Shaping a nanobody against a bacterial HIT domain protein

A loop tyrosine, with its broad aromatic ring, is the landmark of this site on a HIT domain-containing protein from Bacteria candidate phyla. Here a nanobody is mutated against it step by step, each variant built on and compared with the running best. All structures and outcomes are predictions, with no measured affinities behind them.

Target: MYNHEPENYTCPFCIYVSDSKFKYLVYKDDYLSAFISSAMWPHNPGIVIIIPNKHIENIYDMPDSLLAETHILAKKLALAMKIAYRCHGVSIRQHNEPAGNQEVMHYHFQIIPRYNNDDLYINHRKKSDILNDERLRFASLLKEQLKSDAN

Starting nanobody: QVQLVESGGGLVQAGGSLRLSCAASGSIDNILSVGWYRQAPGKERELVAAIFNGGKIKYADSVKGRFTISRDNAKNTVYLQMNSLKPEDTAVYYCNFFPLSFRGGKPEVRDYWGKGTPVTVSS

Predicted complex (target, then binder):
């Protein structure tokens, strides 16, 4: 086991899961939640994060069935994102341990809208906060698209 | 610079109708959603109706069957037809254009809001 979270870690994602009025939610079932990230790179706003509802730190502690369900949900969200954002592509990233660039000690799967010449990897140090109203617009956009796809 | 101009608000008796228009005064590309929001005194701004990219339309439950949103892409204009108006519909109505703008060839978020048009429904 390769666990790095401090003793008495206050997990920000567990707070989101327990908040019944979390405004930036895109999808939730008994096992998984997805929401619009509070962070963005300059040309890649509206990043979606998928998390297990239980506190599970990284890929090594994830049950195999939950890993599979996470990837299936990621496919649905990527398809919805292609329609809703008209993005030119999608990148998927999942980071484990500090050396793997994990910053929040709760397993999370990132779905990133991509555009031609968006410089995502050149801009890795230019992370900023998305404005709350814009975060709400992206959440509404994807939530409504998922309703169509689910039916 | 893009500006949104709302029109069509005003005072109307209950049961009446109004048609709101919102025209964008500039070029906007890659529009992800357009819509109407409203804010009554002492309340939070709430969604009234929106047209999302991909063709999905959403209405607030309180206006379903009474209000109709539409758009004219050629004129960059969004409309809200408000029928069977009730005193509870009294609010300032704001239009919103939510593009992912390609200014400088790269996408950036640009959230455009109108200044608002008051609607008062008297009983």
């Amino acid at each position: 086991m390769y666990n790095h979270e401090p003793e008495n870690y206050t997990c920000p994602f567990c707070i989101y899961v327990s908040d019944s009025k979390f405004k930036y939610l895109v999808y939730k079932d008994d096992y998984l939640s997805a929401f619009i990230s509070s962070a963005m790179w300059p040309h890649n706003p509206g990043i979606v994060i998928i998390i297990p509802n239980k506190h599970i730190e990284n890929i090594y502690d994830m049950p195999d069935s939950l890993l599979a369900e996470t990837h299936i949900l990621a496919k649905k969200l990527a398809l919805a994102m292609k329609i809703a954002y008209r993005c030119h592509g999608v990148s998927i990233r999942q980071h484990n341990e500090p050396a793997g660039n994990q910053e929040v000690m709760h397993y999370h799967f990132q779905i990133i809208p991509r555009y031609n010449n968006d410089d995502l990897y050149i801009n890795h140090r230019k992370k900023s906060d998305i404005l709350n109203d814009e975060r709400l617009r992206f959440a509404s956009l994807l939530k409504e698209q998922l309703k169509s796809d689910a039916n | 610079q893009v500006q949104l101009v709302e029109s069509g608000g005003g005072l109307v008796q209950a049961g009446g109708s109004l048609r709101l228009s919102c025209a964008a005064s500039g070029s906007i590309d890659n529009i992800l959603s357009v819509g109407w929001y409203r804010q009554a005194p002492g309340k939070e701004r709430e969604l009234v109706a929106a047209i999302f990219n991909g063709g999905k339309i959403k209405y607030a439950d309180s206006v379903k069957g009474r209000f109709t949103i539409s758009r004219d892409n050629a004129k960059n204009t969004v409309y809200l037809q408000m029928n069977s108006l009730k005193p509870e519909d009294t609010a300032v109505y704001y239009c919103n254009f939510f593009p992912l703008s390609f200014r400088g060839g790269k996408p950036e978020v640009r959230d455009y809001w109108g200044k608002g048009t008051p609607v008062t429904v008297s009983s």

Numbering runs sequentially along each chain, without an antibody scheme. Mutations are always in the nanobody, whose binding loops are CDR1, CDR2 and CDR3.

What does L32V do in CDR1? Result: it underperforms in silico by a wide margin. Leu32 rests against the target's Tyr85, Phe138 and Leu141, while the valine variant cannot be placed reliably. Valine is also hydrophobic, but may be too short to reach this patch.

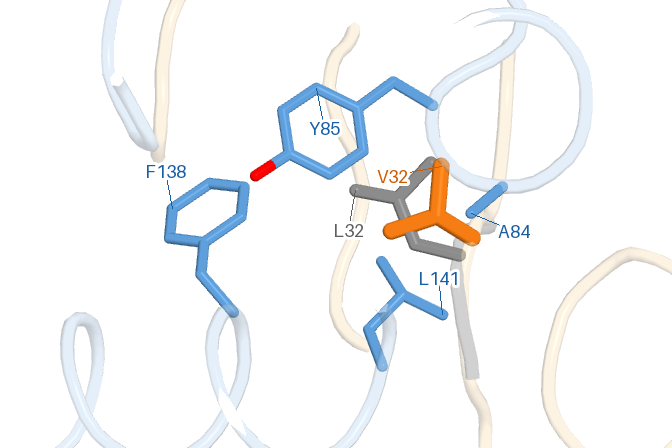
L32V near target Tyr85, Phe138 and Leu141, with the old side chain gray, the new one orange and target residues blue. These views use one predicted model apiece and draw its polar contacts as dashes; the text counts only contacts that most of the models share.

How does K106A fare in CDR3? Result: in silico, it underperforms badly. Lys106 lies against the target's His43 and forms a salt bridge with Asp119. Alanine has neither the length nor the charge, which may be why no dependable binding arrangement emerges.

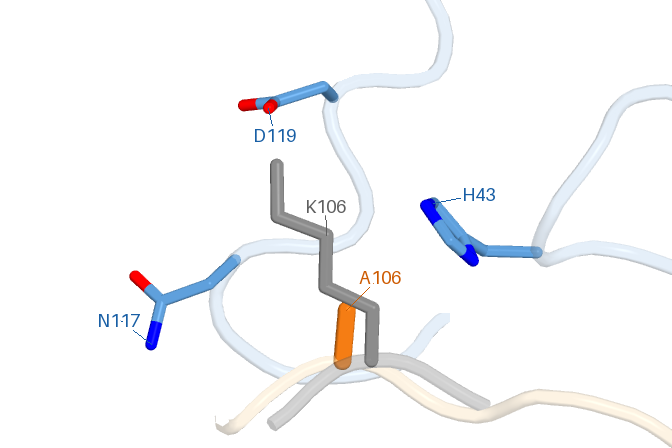
K106A with target His43, Asn117 and Asp119.

What happens with G54I in CDR2? Result: the variant underperforms in silico. Gly54 only grazes the target's Ile83 and Gln145, and isoleucine adds just a brush with Ser148. The binder's Lys56 gains a salt bridge to target Glu144, but its Asn53 loses hydrogen bonds to Arg86 and the Ile83 backbone. Glycine's flexibility may help position that neighbor.

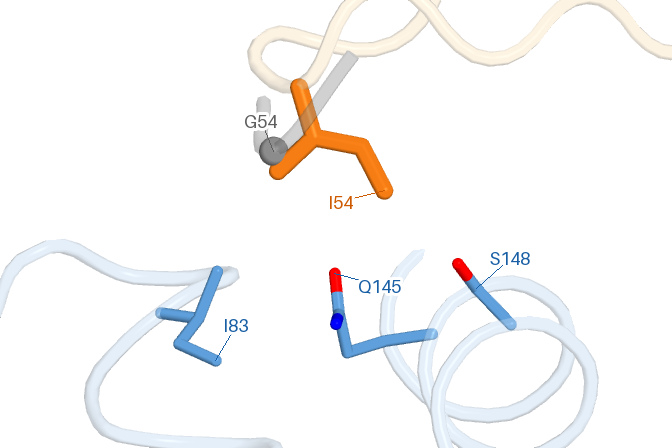
G54I with target Ile83, Gln145 and Ser148.

How does K58R compare, just beyond the tip of CDR2? Result: arginine underperforms lysine in silico. Both lie against the target's Glu144, form a salt bridge with it and sit near the like charge of Lys147. The contacts do not explain the difference.

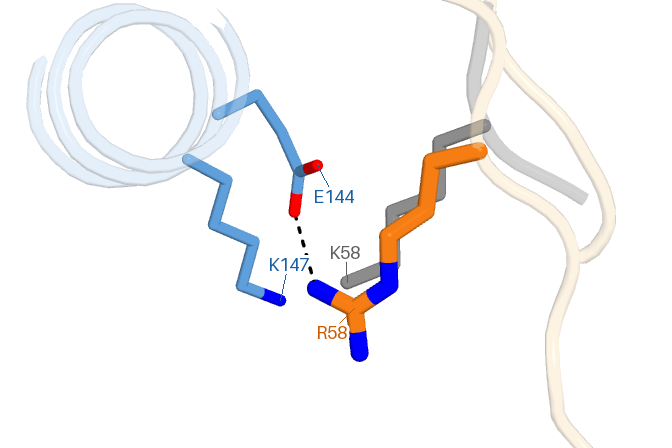
K58R with target Glu144 and Lys147.

What comes of F52H+F98N, in CDR2 and CDR3? Result: the pair heavily underperforms in silico. Phe52 covers the target's Ser140, Leu141 and Glu144, and Phe98 meets Glu134, Arg137 and Phe138. With smaller, more polar replacements, the complex becomes uncertain. Lost hydrophobic surface is a plausible cause, though neither mutation can be singled out.

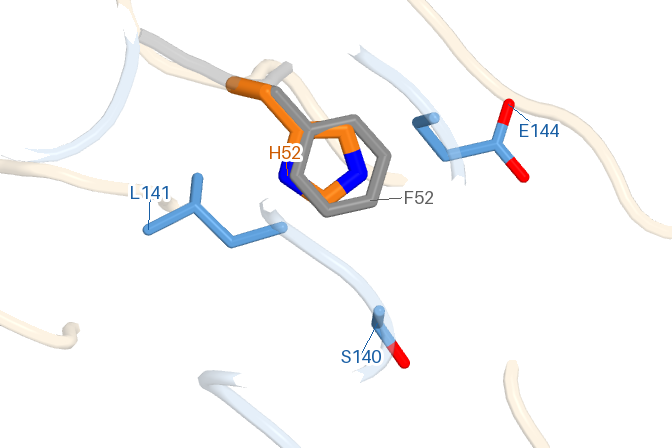
F52H, overlaid on the earlier pose, with target Ser140, Leu141 and Glu144.

What about L32P in CDR1? Result: it underperforms the running best in silico, and by far. Leucine's packing on target Tyr85, Phe138 and Leu141 gives way to an unreliable model. Like valine, proline probably lacks reach, and it also constrains the backbone.

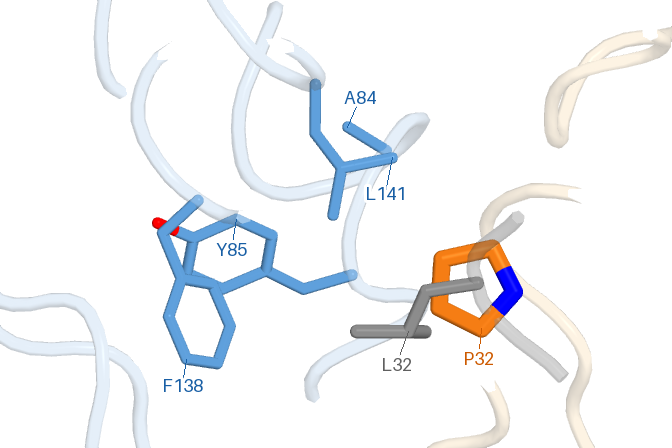
L32P with target Ala84, Tyr85, Phe138 and Leu141.

How does CDR3 respond to P107M? Result: the variant underperforms sharply in silico. Pro107 nestles against the target's His43 and Tyr115, and its backbone hydrogen-bonds to His43. The methionine version finds no convincing placement, perhaps because proline's ring holds the loop in shape for these contacts.

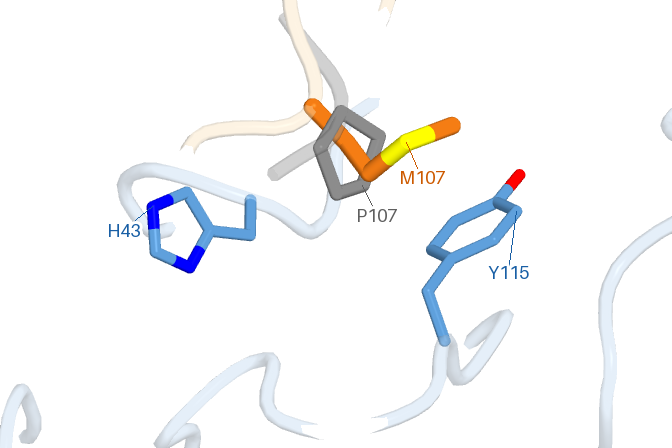
P107M with target His43 and Tyr115.

What is the effect of L100F, also in CDR3? Result: in silico, it underperforms by a long way. Leu100 fits against the target's Pro45 and Tyr115, whereas phenylalanine leaves the binding position unresolved. The chemistry stays hydrophobic, so the larger, flat ring may be the wrong shape for this space.

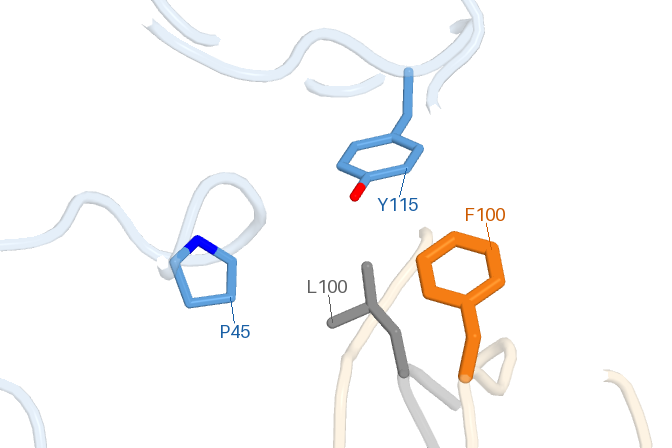
L100F with target Pro45 and Tyr115.

Where does P107H leave the design? Result: it greatly underperforms in silico. Histidine could in principle stack with the target's His43 or Tyr115, both touched by the proline, but no trustworthy complex appears. Like methionine, it adds bulk and removes a backbone restraint.

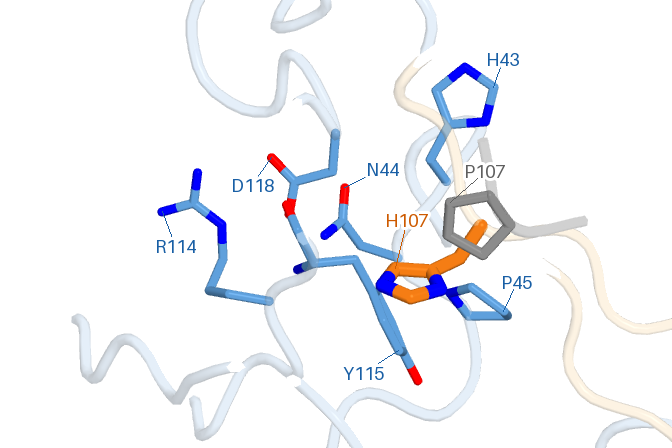
P107H, overlaid on the earlier pose, with target residues including His43, Pro45 and Tyr115.

What does N96L do at the base of CDR3? Result: this mutation underperforms severely in silico. Asn96 makes only glancing contact with the target's Arg137, yet the leucine variant has no reliable placement. So small a contact does not explain the loss; the asparagine may support the nanobody's own structure.

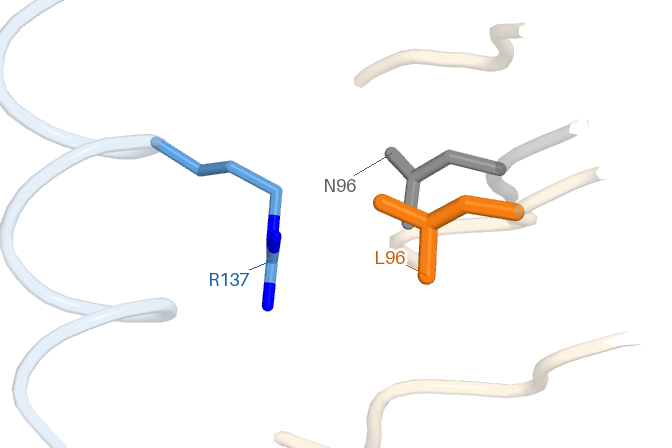
N96L with target Arg137.

How does L32M fare in CDR1? Result: it outperforms in silico and becomes the running best. Methionine meets the same target residues as leucine: Tyr85, Phe138 and Leu141. Nearby, the binder's Asn30 now hydrogen-bonds to the Tyr85 backbone and leans on Arg86. Its Lys56 gains a hydrogen bond to the target's Lys147 backbone, while Asn53 loses the one to Ile83.

Taken with valine and proline, this suggests that the patch rewards reach. A long, flexible methionine may fill it while letting the surrounding loops settle.

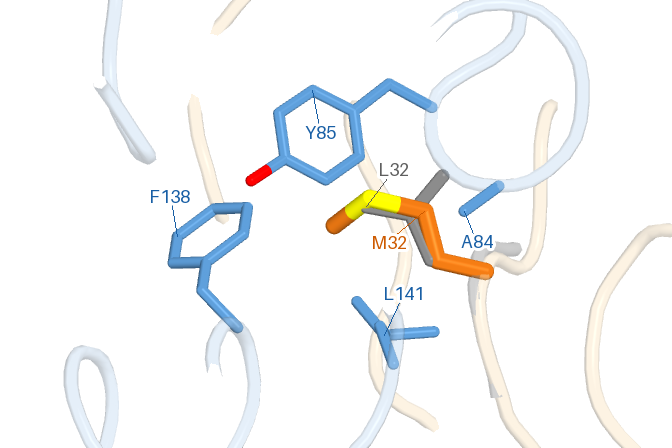
L32M with target Ala84, Tyr85, Phe138 and Leu141.

What follows from F52Y+D111N, in CDR2 and CDR3? Result: the combination outperforms in silico and is carried forward alongside L32M. In the preceding design, Phe52 touches the target's Leu141 and Glu144, and tyrosine extends this to Ser140. Asp111's salt bridge with target Arg137 is replaced by a hydrogen bond from Asn111 to Asp133.

The binder's framework Tyr37 now lies against Arg137 and hydrogen-bonds to it. Its Phe102 regains contact with target His88, while Phe98 leaves Leu141. Tyrosine may suit a partly polar helix face, and neutral asparagine may sit more easily beside an aspartate, but the credit cannot be divided.

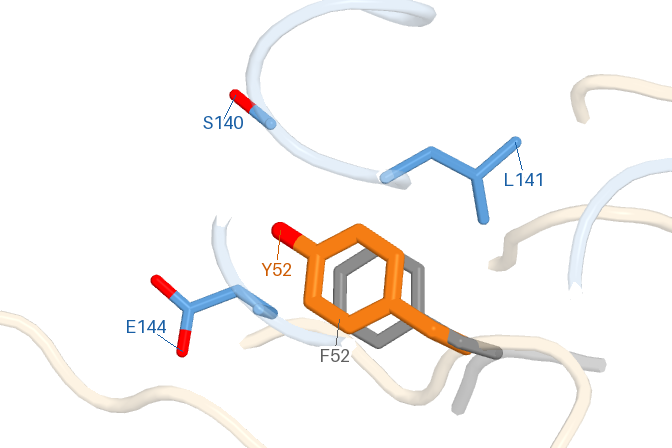
F52Y with target Ser140, Leu141 and Glu144.

How does P107L play out in CDR3? Result: it underperforms the running best in silico by a large margin. Proline's contacts with target His43 and Tyr115 again give way to an uncertain complex. Methionine, histidine and leucine differ in chemistry but share an outcome, which points to proline's compact, rigid shape.

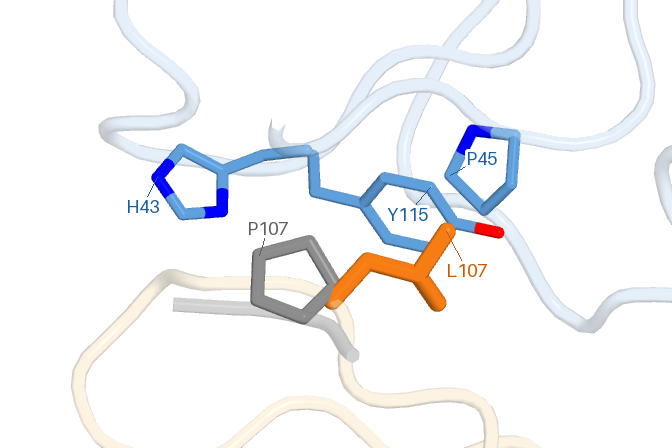
P107L, overlaid on the earlier pose, with target His43, Pro45 and Tyr115.

What does V109Y bring to CDR3? Result: tyrosine underperforms valine in silico. Val109 sits against the target's Pro45, Glu134 and Phe138. Tyrosine reaches Met40 and adds a hydrogen bond to Glu134, but gives up Phe138, and the binder's Lys106 loses a hydrogen bond to the target's Asn117 backbone. The bigger ring may nudge the loop out of place.

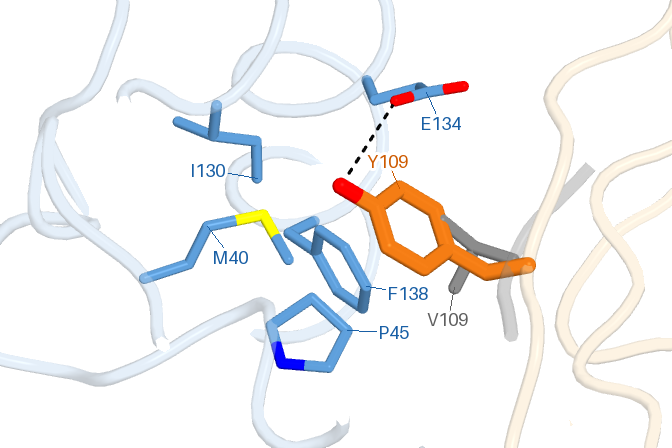
V109Y with target Met40, Pro45, Glu134 and Phe138.

How does K56E compare in CDR2? Result: in silico, the charge reversal underperforms. Lys56 lies along the target's Glu144 and Gln145 and hydrogen-bonds to the Lys147 backbone. Glutamate instead touches and hydrogen-bonds to Ser148, possibly pushed away by Glu144. Elsewhere, the binder's Asn30 and Phe102 stop packing against Arg86 and His88, respectively.

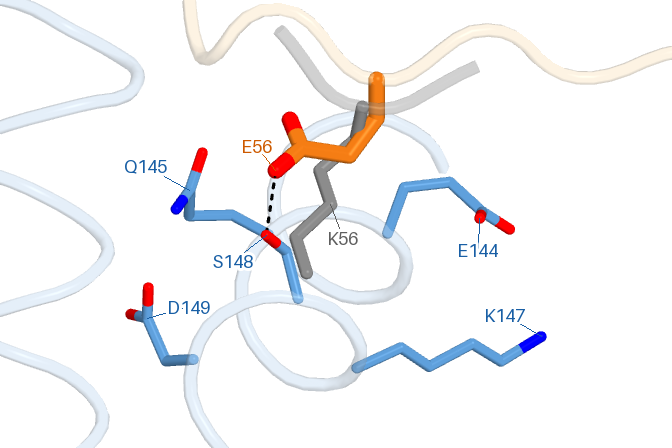
K56E with target Glu144, Gln145, Lys147 and Ser148.

The overall best design is L32M+F52Y+D111N. It far outperforms the starting nanobody in silico, with moderate confidence in its predicted interface.

Final nanobody: QVQLVESGGGLVQAGGSLRLSCAASGSIDNIMSVGWYRQAPGKERELVAAIYNGGKIKYADSVKGRFTISRDNAKNTVYLQMNSLKPEDTAVYYCNFFPLSFRGGKPEVRNYWGKGTPVTVSS

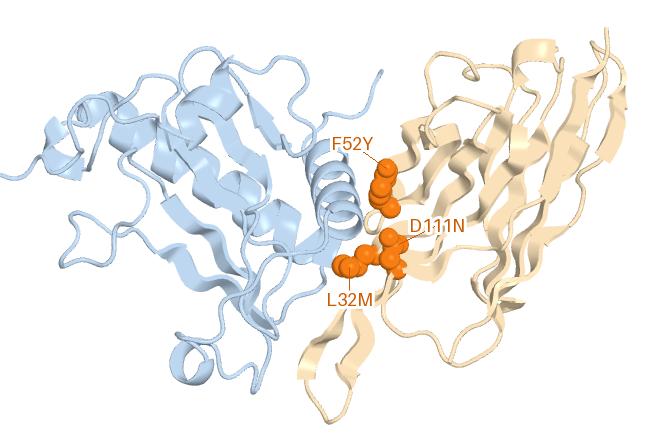
The final complex, with the target pale blue, the binder pale orange and side chains that differ from the start as orange spheres.

On the target's helices, the predictions favor a long, flexible hydrophobic side chain at binder position 32, against Tyr85, Phe138 and Leu141. Aromatic rings at 52 and 98 cover the adjoining surface, with Tyr52 favored together with a neutral Asn111 beside target Asp133. On the loop side, the binder's Leu100, Phe102 and Pro107 gather around target Tyr115, and a compact Val109 spans Pro45 and Phe138.

Around these contacts, the predictions favor lysines at binder positions 56 and 58 near target Glu144, and at 106 facing Asp119. They disfavor shortening 32 or 106, making 52 and 98 smaller and more polar together, enlarging 54, 58, 100 or 109, and putting a negative charge at 56. They also argue for keeping the binder's Asn96, despite its slight contact, and its Pro107, where every replacement tried loses heavily.